# Mutating a minibinder against an Rrf2 family regulator

The target was an Rrf2 family transcriptional regulator from Rhodospirillales, possibly a single domain of it.

Target sequence: MISQKAKYAFKALIFLSGRAEATVSIDDIAQSTGAPRKFLEHILLDLKAGGMVASRRGRNGGYGLAKPAGSISIGAVLRAIDGPIAPLSCISVNNYRRCDDCADEATCVVRPLFIDAYYVLLQVMDATTLADTLKPDRMRVKHVFSVL

Starting binder: GSVFDFLDALEALQKEAVRFITRFLRRKAAASGSSSSSSFDFSGLTPEDLREFRRDLRREVRRFFRRRGFRVD

Structure prediction before any mutation:
Amino acid sequence: MISQKAKYAFKALIFLSGRAEATVSIDDIAQSTGAPRKFLEHILLDLKAGGMVASRRGRNGGYGLAKPAGSISIGAVLRAIDGPIAPLSCISVNNYRRCDDCADEATCVVRPLFIDAYYVLLQVMDATTLADTLKPDRMRVKHVFSVL
Amino acid sequence: GSVFDFLDALEALQKEAVRFITRFLRRKAAASGSSSSSSFDFSGLTPEDLREFRRDLRREVRRFFRRRGFRVD
């Protein structure tokens, strides 16, 4: 589920969230995260395209958060880096269907259960923000189950 | 508490979901008096069974995160 690319992306975001209003050079981010610079460049482009970081050109240029850490959902970061989040086990995310079309009766019956479990996972990821994970005492898993 | 602890919990939850589904199906098979088949009786899930599953899943996921030290709202 969680790629090395996504782990470096979270390290970069955590580092940027600890910087007040300053833009941060890519070299400082690379040093903090341990990511190879070219790999980090790709990560920062994906995060920028996802609206989570902003860049600035020039002598004082660099990177910073594009929005507050409390507005950056964990699910959004994962999608920006790795694309659509894969479904649990062997089910397709976009193919919740009636059992009438199933070739395997066992698959037809269990598919709704896996779909429900997958949506709970998505809700946890989407409701939890970067800011929620930065609290040192007890990280909050926000409101998970309104649609169940 | 860090984002990586949360990500580890998500990966563990994905694996636990399969076990939870299996236990639920076995419970339903036992309650229906399923006979000699080595497989689950998949013909018997009702809308009420699905509502029960969602309720139990919510409870188990909340319990799962609490056991790992997370505050669940």

All structures and binding effects described here were computed, not measured.

## Trial 1: F to L at position 4, L to N at 50, R to Y at 54, F to Q at 70

In the starting binder, the first baseline, F4 touched target K7, F10 and K11, L50 grazed P112 and L113, R54 formed a salt bridge with D116, and F70 lay against M139 and V141. The mutant complex was predicted to be far looser. Binder L4 lost target F10, Y54 gave up the salt bridge, and Q70 had no steady partner. Any of these losses could have contributed.

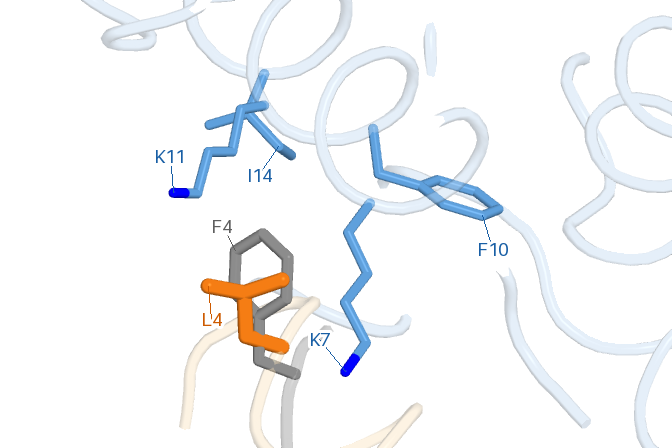
F to L at position 4 beside target K7, F10 and K11, with the old side chain gray, the new one orange and target residues blue. Throughout, dashed lines are the polar contacts of just the one model drawn; only those that persist from model to model count as bonds in the text.

## Trial 2: E to V at position 11, R to I at 71

Binder E11 hydrogen-bonded to the backbone of target I2, while R71, in the terminal loop, lay near the target's like-charged R140. Predicted binding improved, and this variant became the baseline. Binder V11 touched target M1 and I2, and I71 packed against R138 and R140, keeping the backbone bonds to M139 and V141. Relief of charge repulsion may have helped.

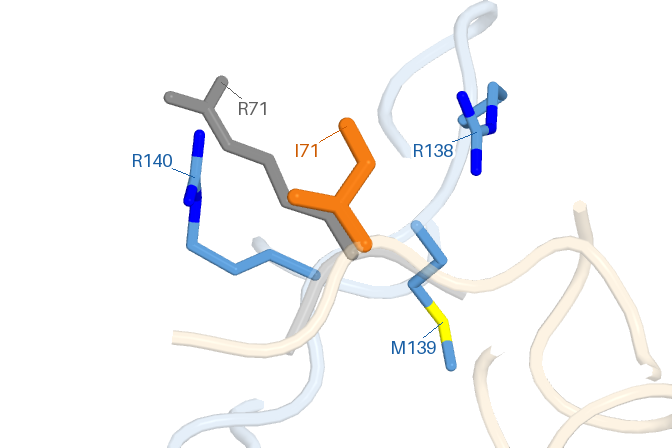
R to I at position 71 beside target R138, M139 and R140.

## Trial 3: F to E at position 6, F to L at 42, R to Y at 62, F to M at 70

Binder F6 sat among target I74, V124, T128 and M139. F42 touched target E105, R62 grazed H143, and F70 covered M139 and V141. The mutations were expected to weaken the complex greatly. No reliable binding arrangement emerged, so the new contacts were unknown, but burying glutamate in a largely nonpolar pocket was a plausible cost.

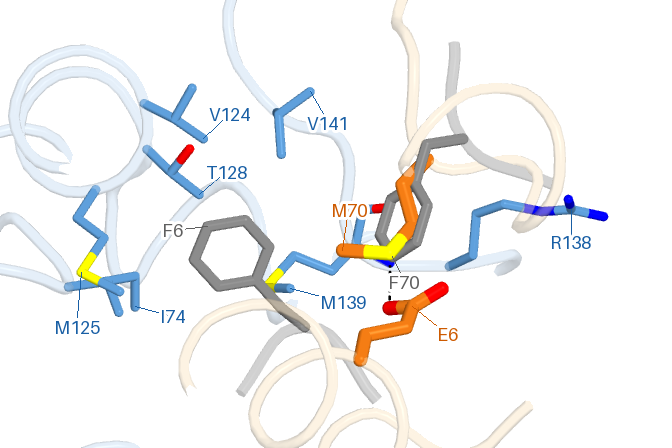
F to E at position 6 and F to M at 70 near target I74, V124, M139 and V141.

## Trial 4: Q to M at position 14, F to M at 24, L to Y at 45

Binder Q14 and F24 brushed target M1 and L113, respectively, and L45 touched V109 and L113. The variant showed much poorer predicted binding. Binder M14 reached target L121 as L10 lost it, while M24 and Y45 made no steady contact with L113. Thinner nonpolar cover there may have mattered.

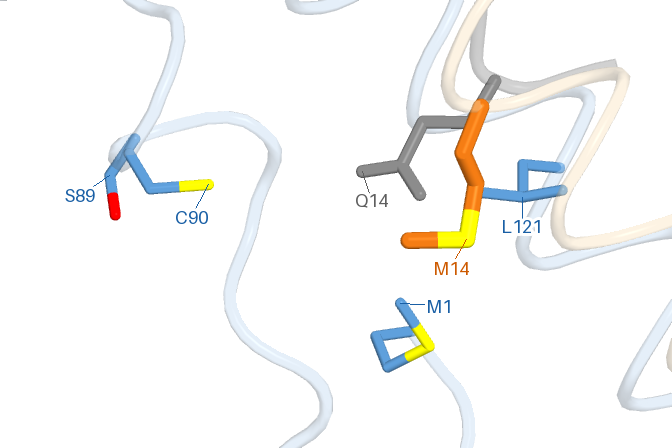
Q to M at position 14 near target M1 and L121.

## Trial 5: F to M at position 6, V to I at 72

Binder F6 occupied the pocket beside target I74, and V72 skimmed V141. With both mutations, the modelled complex was about as stable as before, and the baseline stood. Binder M6 kept target V124, T128 and M139 but lost I74, while I72 packed against V141. The pocket apparently tolerated a flexible nonpolar side chain.

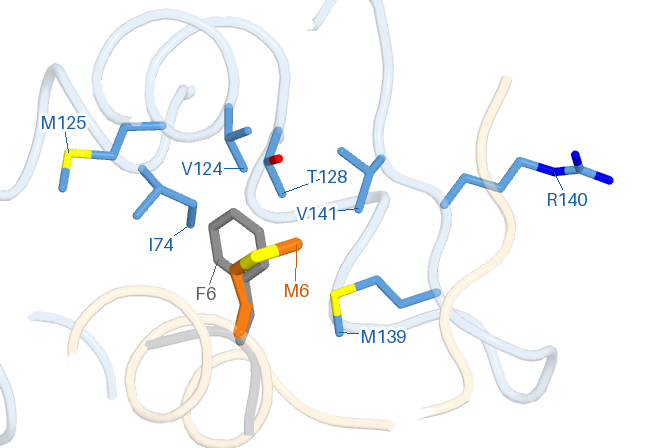
F to M at position 6 among target I74, V124, T128 and M139.

## Trial 6: G to Y at position 1, L to Y at 10

Binder G1 lay loosely near target T133, K135 and D137, and L10, in the first helix, touched L121 and M125. The predicted complex was much looser than the baseline's. Binder Y1 only grazed target T133, and Y10 kept both partners. The contacts did not explain the drop, though tyrosine's bulk and hydroxyl might have fitted poorly at position 10.

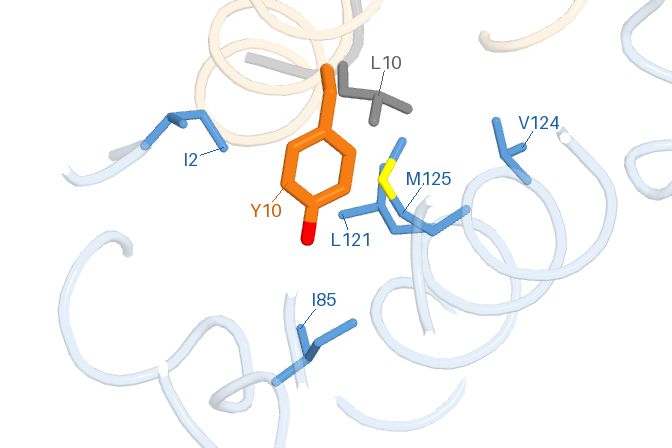
L to Y at position 10 beside target L121 and M125.

## Trial 7: V to S at position 3, F to Y at 4, R to W at 58, F to V at 70

Binder V3 touched target F10 and T133, F4 spanned K7, F10 and K11, R58 met H143 and F145, and F70 met M139 and V141. Computed binding was severely impaired. The binder shifted, leaving S3 against target I14, Y4 against K11, W58 against F145 and V70 against M139. Packing had probably loosened at both ends of the chain.

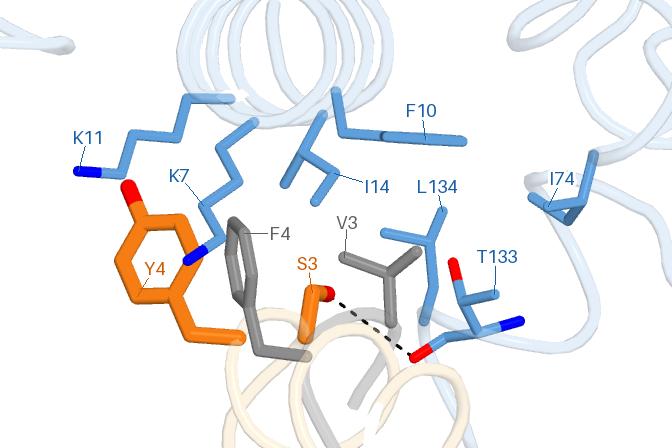
V to S at position 3 and F to Y at 4 near target F10, K11 and I14.

## Trial 8: V to A at position 3, I to L at 21, I to R at 71

Binder V3 rested on target F10 and T133, I21 on L113 and F114, and I71 on R138 and R140. These mutations were expected to weaken the complex sharply. Binder L21 kept its partners, but A3 lost target F10, and R71 lost R138 and the backbone bond to M139. Reduced packing and renewed repulsion were both plausible causes.

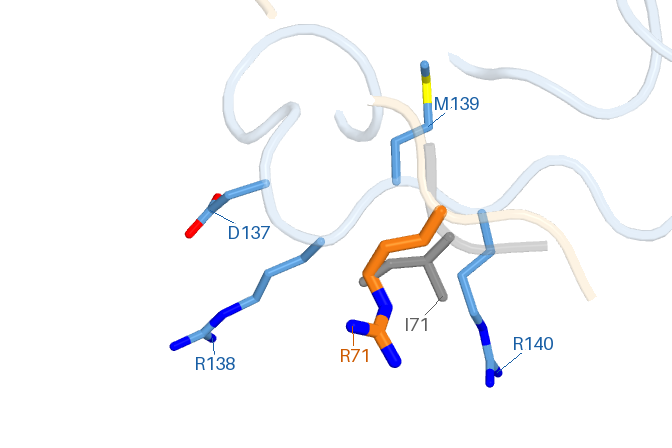
I to R at position 71 beside target R138, M139 and R140.

## Trial 9: V to M at position 3, V to L at 18, D to E at 41, F to L at 42

Binder V3 contacted target F10 and T133, V18 touched F114, D41 grazed V109, and F42 met E105. The variant showed essentially unchanged predicted binding and was not kept. Binder M3 added target I14 and I74, and L42 moved to V109, while F4 lost F10. Position 3 seemed to have room for a longer side chain, although gains and losses may have cancelled.

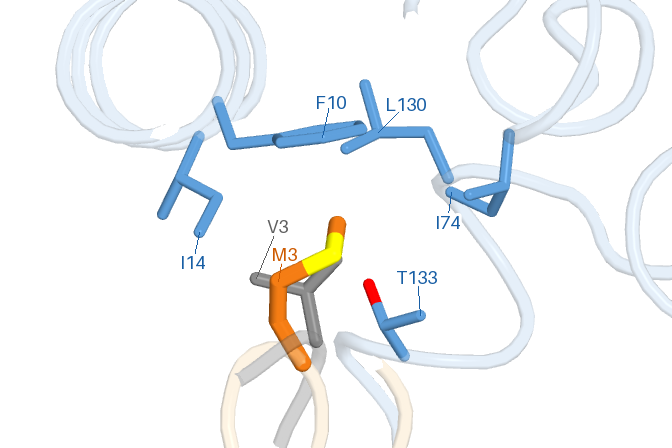
V to M at position 3 among target F10, I14, I74 and T133.

## Trial 10: F to Q at position 4, F to L at 65

Binder F4 lay across target K7, F10 and K11, and F65, in the second helix, touched V124 and V141. With both rings replaced, the modelled complex was less stable. Binder Q4 had no steady contact, and L65 kept only target V141, suggesting that neither covered the surface as phenylalanine had.

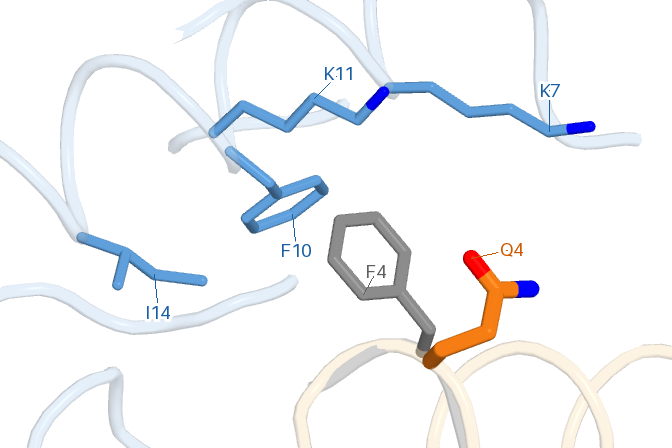
F to Q at position 4 near target K7, F10 and K11.

## Trial 11: V to L at position 3, L to Y at 50, R to L at 58

Binder V3 met target F10 and T133, L50 skimmed P112 and L113, and R58 touched H143 and F145. The complex was predicted to be tighter, making this the baseline. Binder L3 added target I14, and L58 reached V120, F145 and L148. Y50 packed against target P112 and L113 and hydrogen-bonded to the V109 backbone. Fuller nonpolar packing and the new bond probably shared the credit.

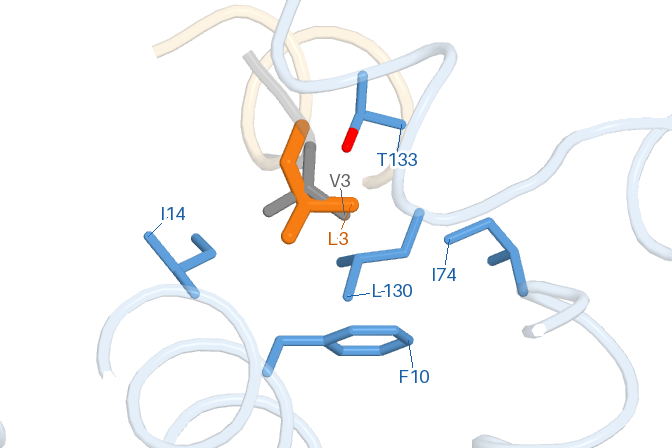
V to L at position 3 beside target F10, I14 and T133.

## Trial 12: S to P at position 2, A to L at 17, T to E at 22, R to E at 51

Binder S2 lay loosely near target T133, K135, D137 and M139, A17 grazed A117, and T22 and R51 had no steady partners. Predicted binding improved, and all four mutations entered the baseline. Binder L17 packed against target L88 and A117, E22 met V93, and L25 gained Y96, while P2 and E51 made little or no contact. Broader packing along the first helix was the likeliest explanation.

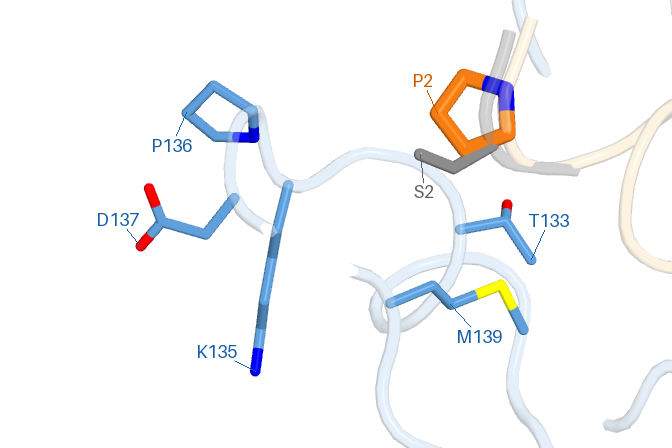
S to P at position 2 near target T133, K135 and M139.

## Trial 13: P to H at position 2, I to V at 21, G to I at 44

Binder P2 brushed target T133, K135 and M139, I21 touched L113 and F114, and G44 grazed V109. The mutations were expected to leave the complex about as strong, so the baseline stayed. Binder H2 hydrogen-bonded to the backbone of target T133, K135 and D137, V21 kept both partners, and I44 found none. The new bonds may have done little more than replace bonds to water.

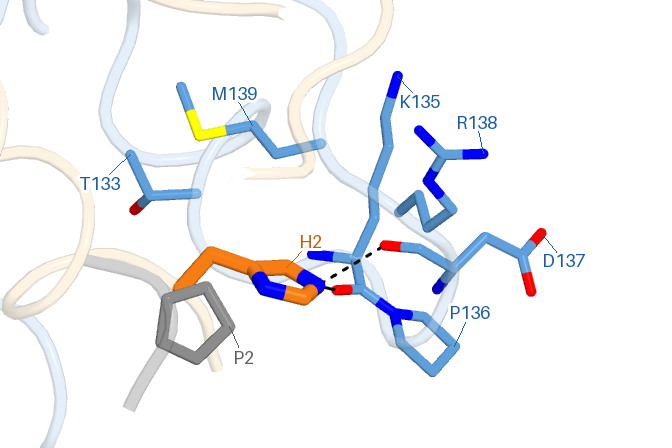
P to H at position 2 beside target T133, K135 and D137.

## Trial 14: L to Q at position 17, Y to F at 50, L to R at 58, I to R at 71

Binder L17 touched target L88 and A117, Y50 bonded to V109, L58 met F145 and L148, and I71 lay against R138 and R140. The variant showed poorer predicted binding. Binder Q17 bonded to the target A117 backbone but lost L88, F50 lacked the bonding hydroxyl, and R58 lost L148. R71 kept the contacts but restored a positive charge beside target arginines. Each could have cost something.

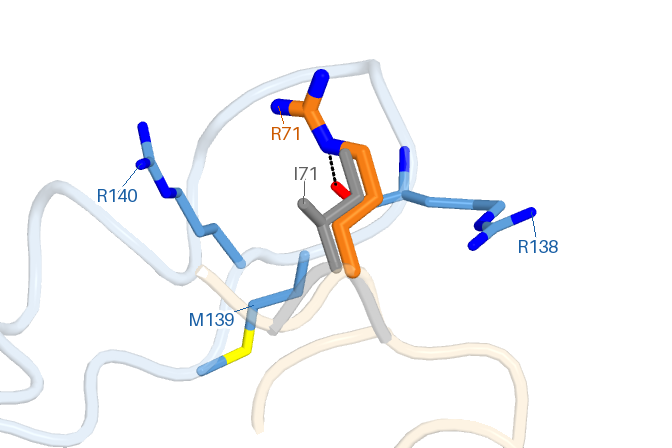
I to R at position 71 alongside target R138 and R140.

## Trial 15: L to A at position 25, R to F at 54, L to A at 57

Binder L25 touched target Y96, V110 and L113, R54 paired with D116, and L57 covered D116, A117 and V120. The modelled complex became far less stable. Neither alanine held a steady contact, and binder F54 traded the salt bridge for target V120 and F145. The ring apparently could not offset these losses.

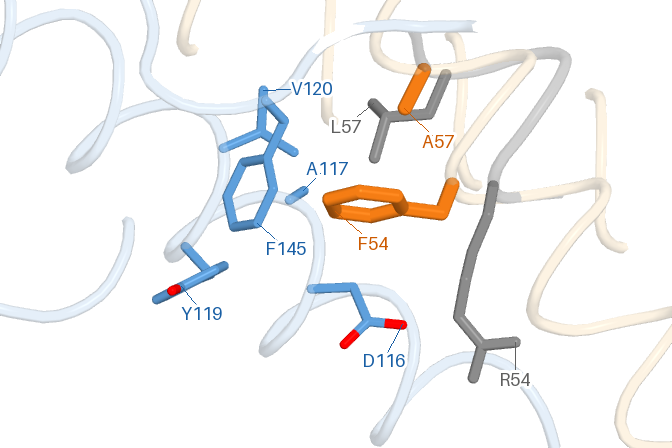
R to F at position 54 and L to A at 57 near target D116, V120 and F145.

## Trial 16: Q to M at position 14, L to I at 17, V to W at 18

Binder Q14 met target M1 and L88, L17 touched L88 and A117, and V18 touched V93. The predicted complex was looser than the baseline's. Binder M14 turned to target L121, I17 to F114 and A117, and W18 to V110. All three had left the target loop bearing L88 and V93, which may explain the decline.

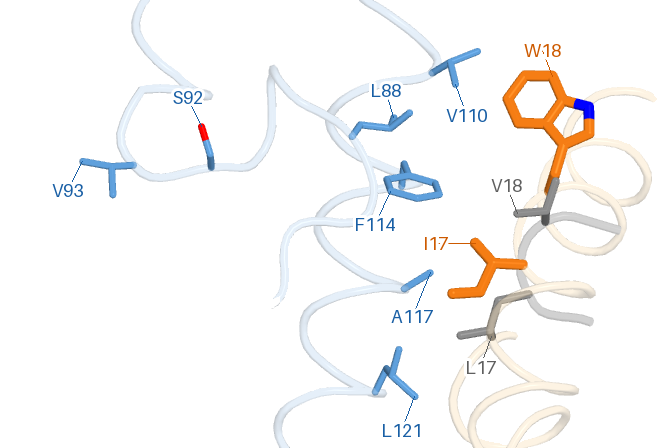
L to I at position 17 and V to W at 18 near target L88, V93, V110 and F114.

## Trial 17: F to M at position 40, L to T at 45, Y to A at 50, F to I at 53

Binder F40 touched target Y96, L45 met V109 and L113, Y50 bonded to V109 and covered P112 and L113, and F53 touched L113. Computed binding was greatly impaired. Binder M40 lost target Y96, T45 kept only V109, and A50 and I53 touched only L113. The smaller side chains probably left this patch poorly covered.

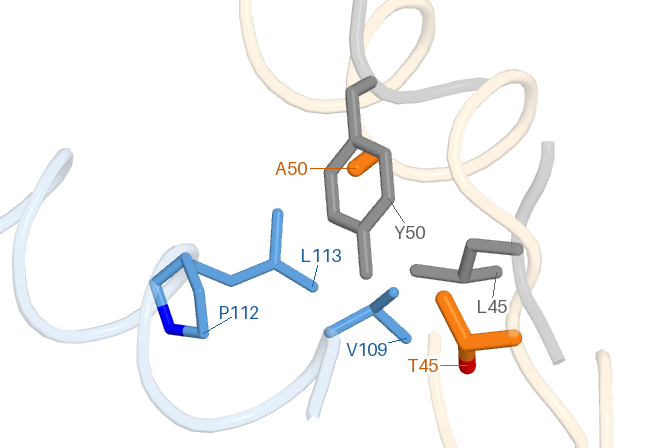
Y to A at position 50 and L to T at 45 near target V109, P112 and L113.

## What the predictions favored

The best design came from trial 12 and included the mutations of trials 2 and 11. Its predicted binding was far better than the starting binder's, with a confidently modelled interface.

Final binder: GPLFDFLDALVALQKELVRFIERFLRRKAAASGSSSSSSFDFSGLTPEDYEEFRRDLLREVRRFFRRRGFIVD

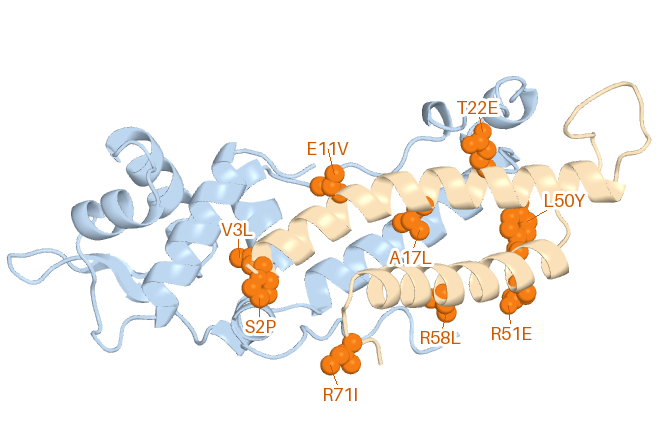
The final complex, with the target pale blue, the binder pale orange and side chains differing from the start as orange spheres.

Because mutations came in groups, individual preferences remained inferences. The predictions favored a long nonpolar face on the first helix: leucine at binder position 3 against target F10 and I14, phenylalanine at 4 across K7 and K11, phenylalanine or methionine at 6 near V124, and leucines at 10 and 17 against M125 and L88. Binder I21, L25, L45 and F53 surrounded target L113, while L57, L58 and F65 covered V120, F145 and V124, respectively.

The favored polar contacts joined binder Y50 to the target V109 backbone and binder R54 to target D116. In the terminal loop, the predictions favored F70 and an uncharged I71, whose backbone bonded to target M139 and V141. They argued against charge at binder position 6, tyrosine at 10, arginine at 71, replacing F4 or F70, and shrinking the side chains at 3, 25, 50 or 57.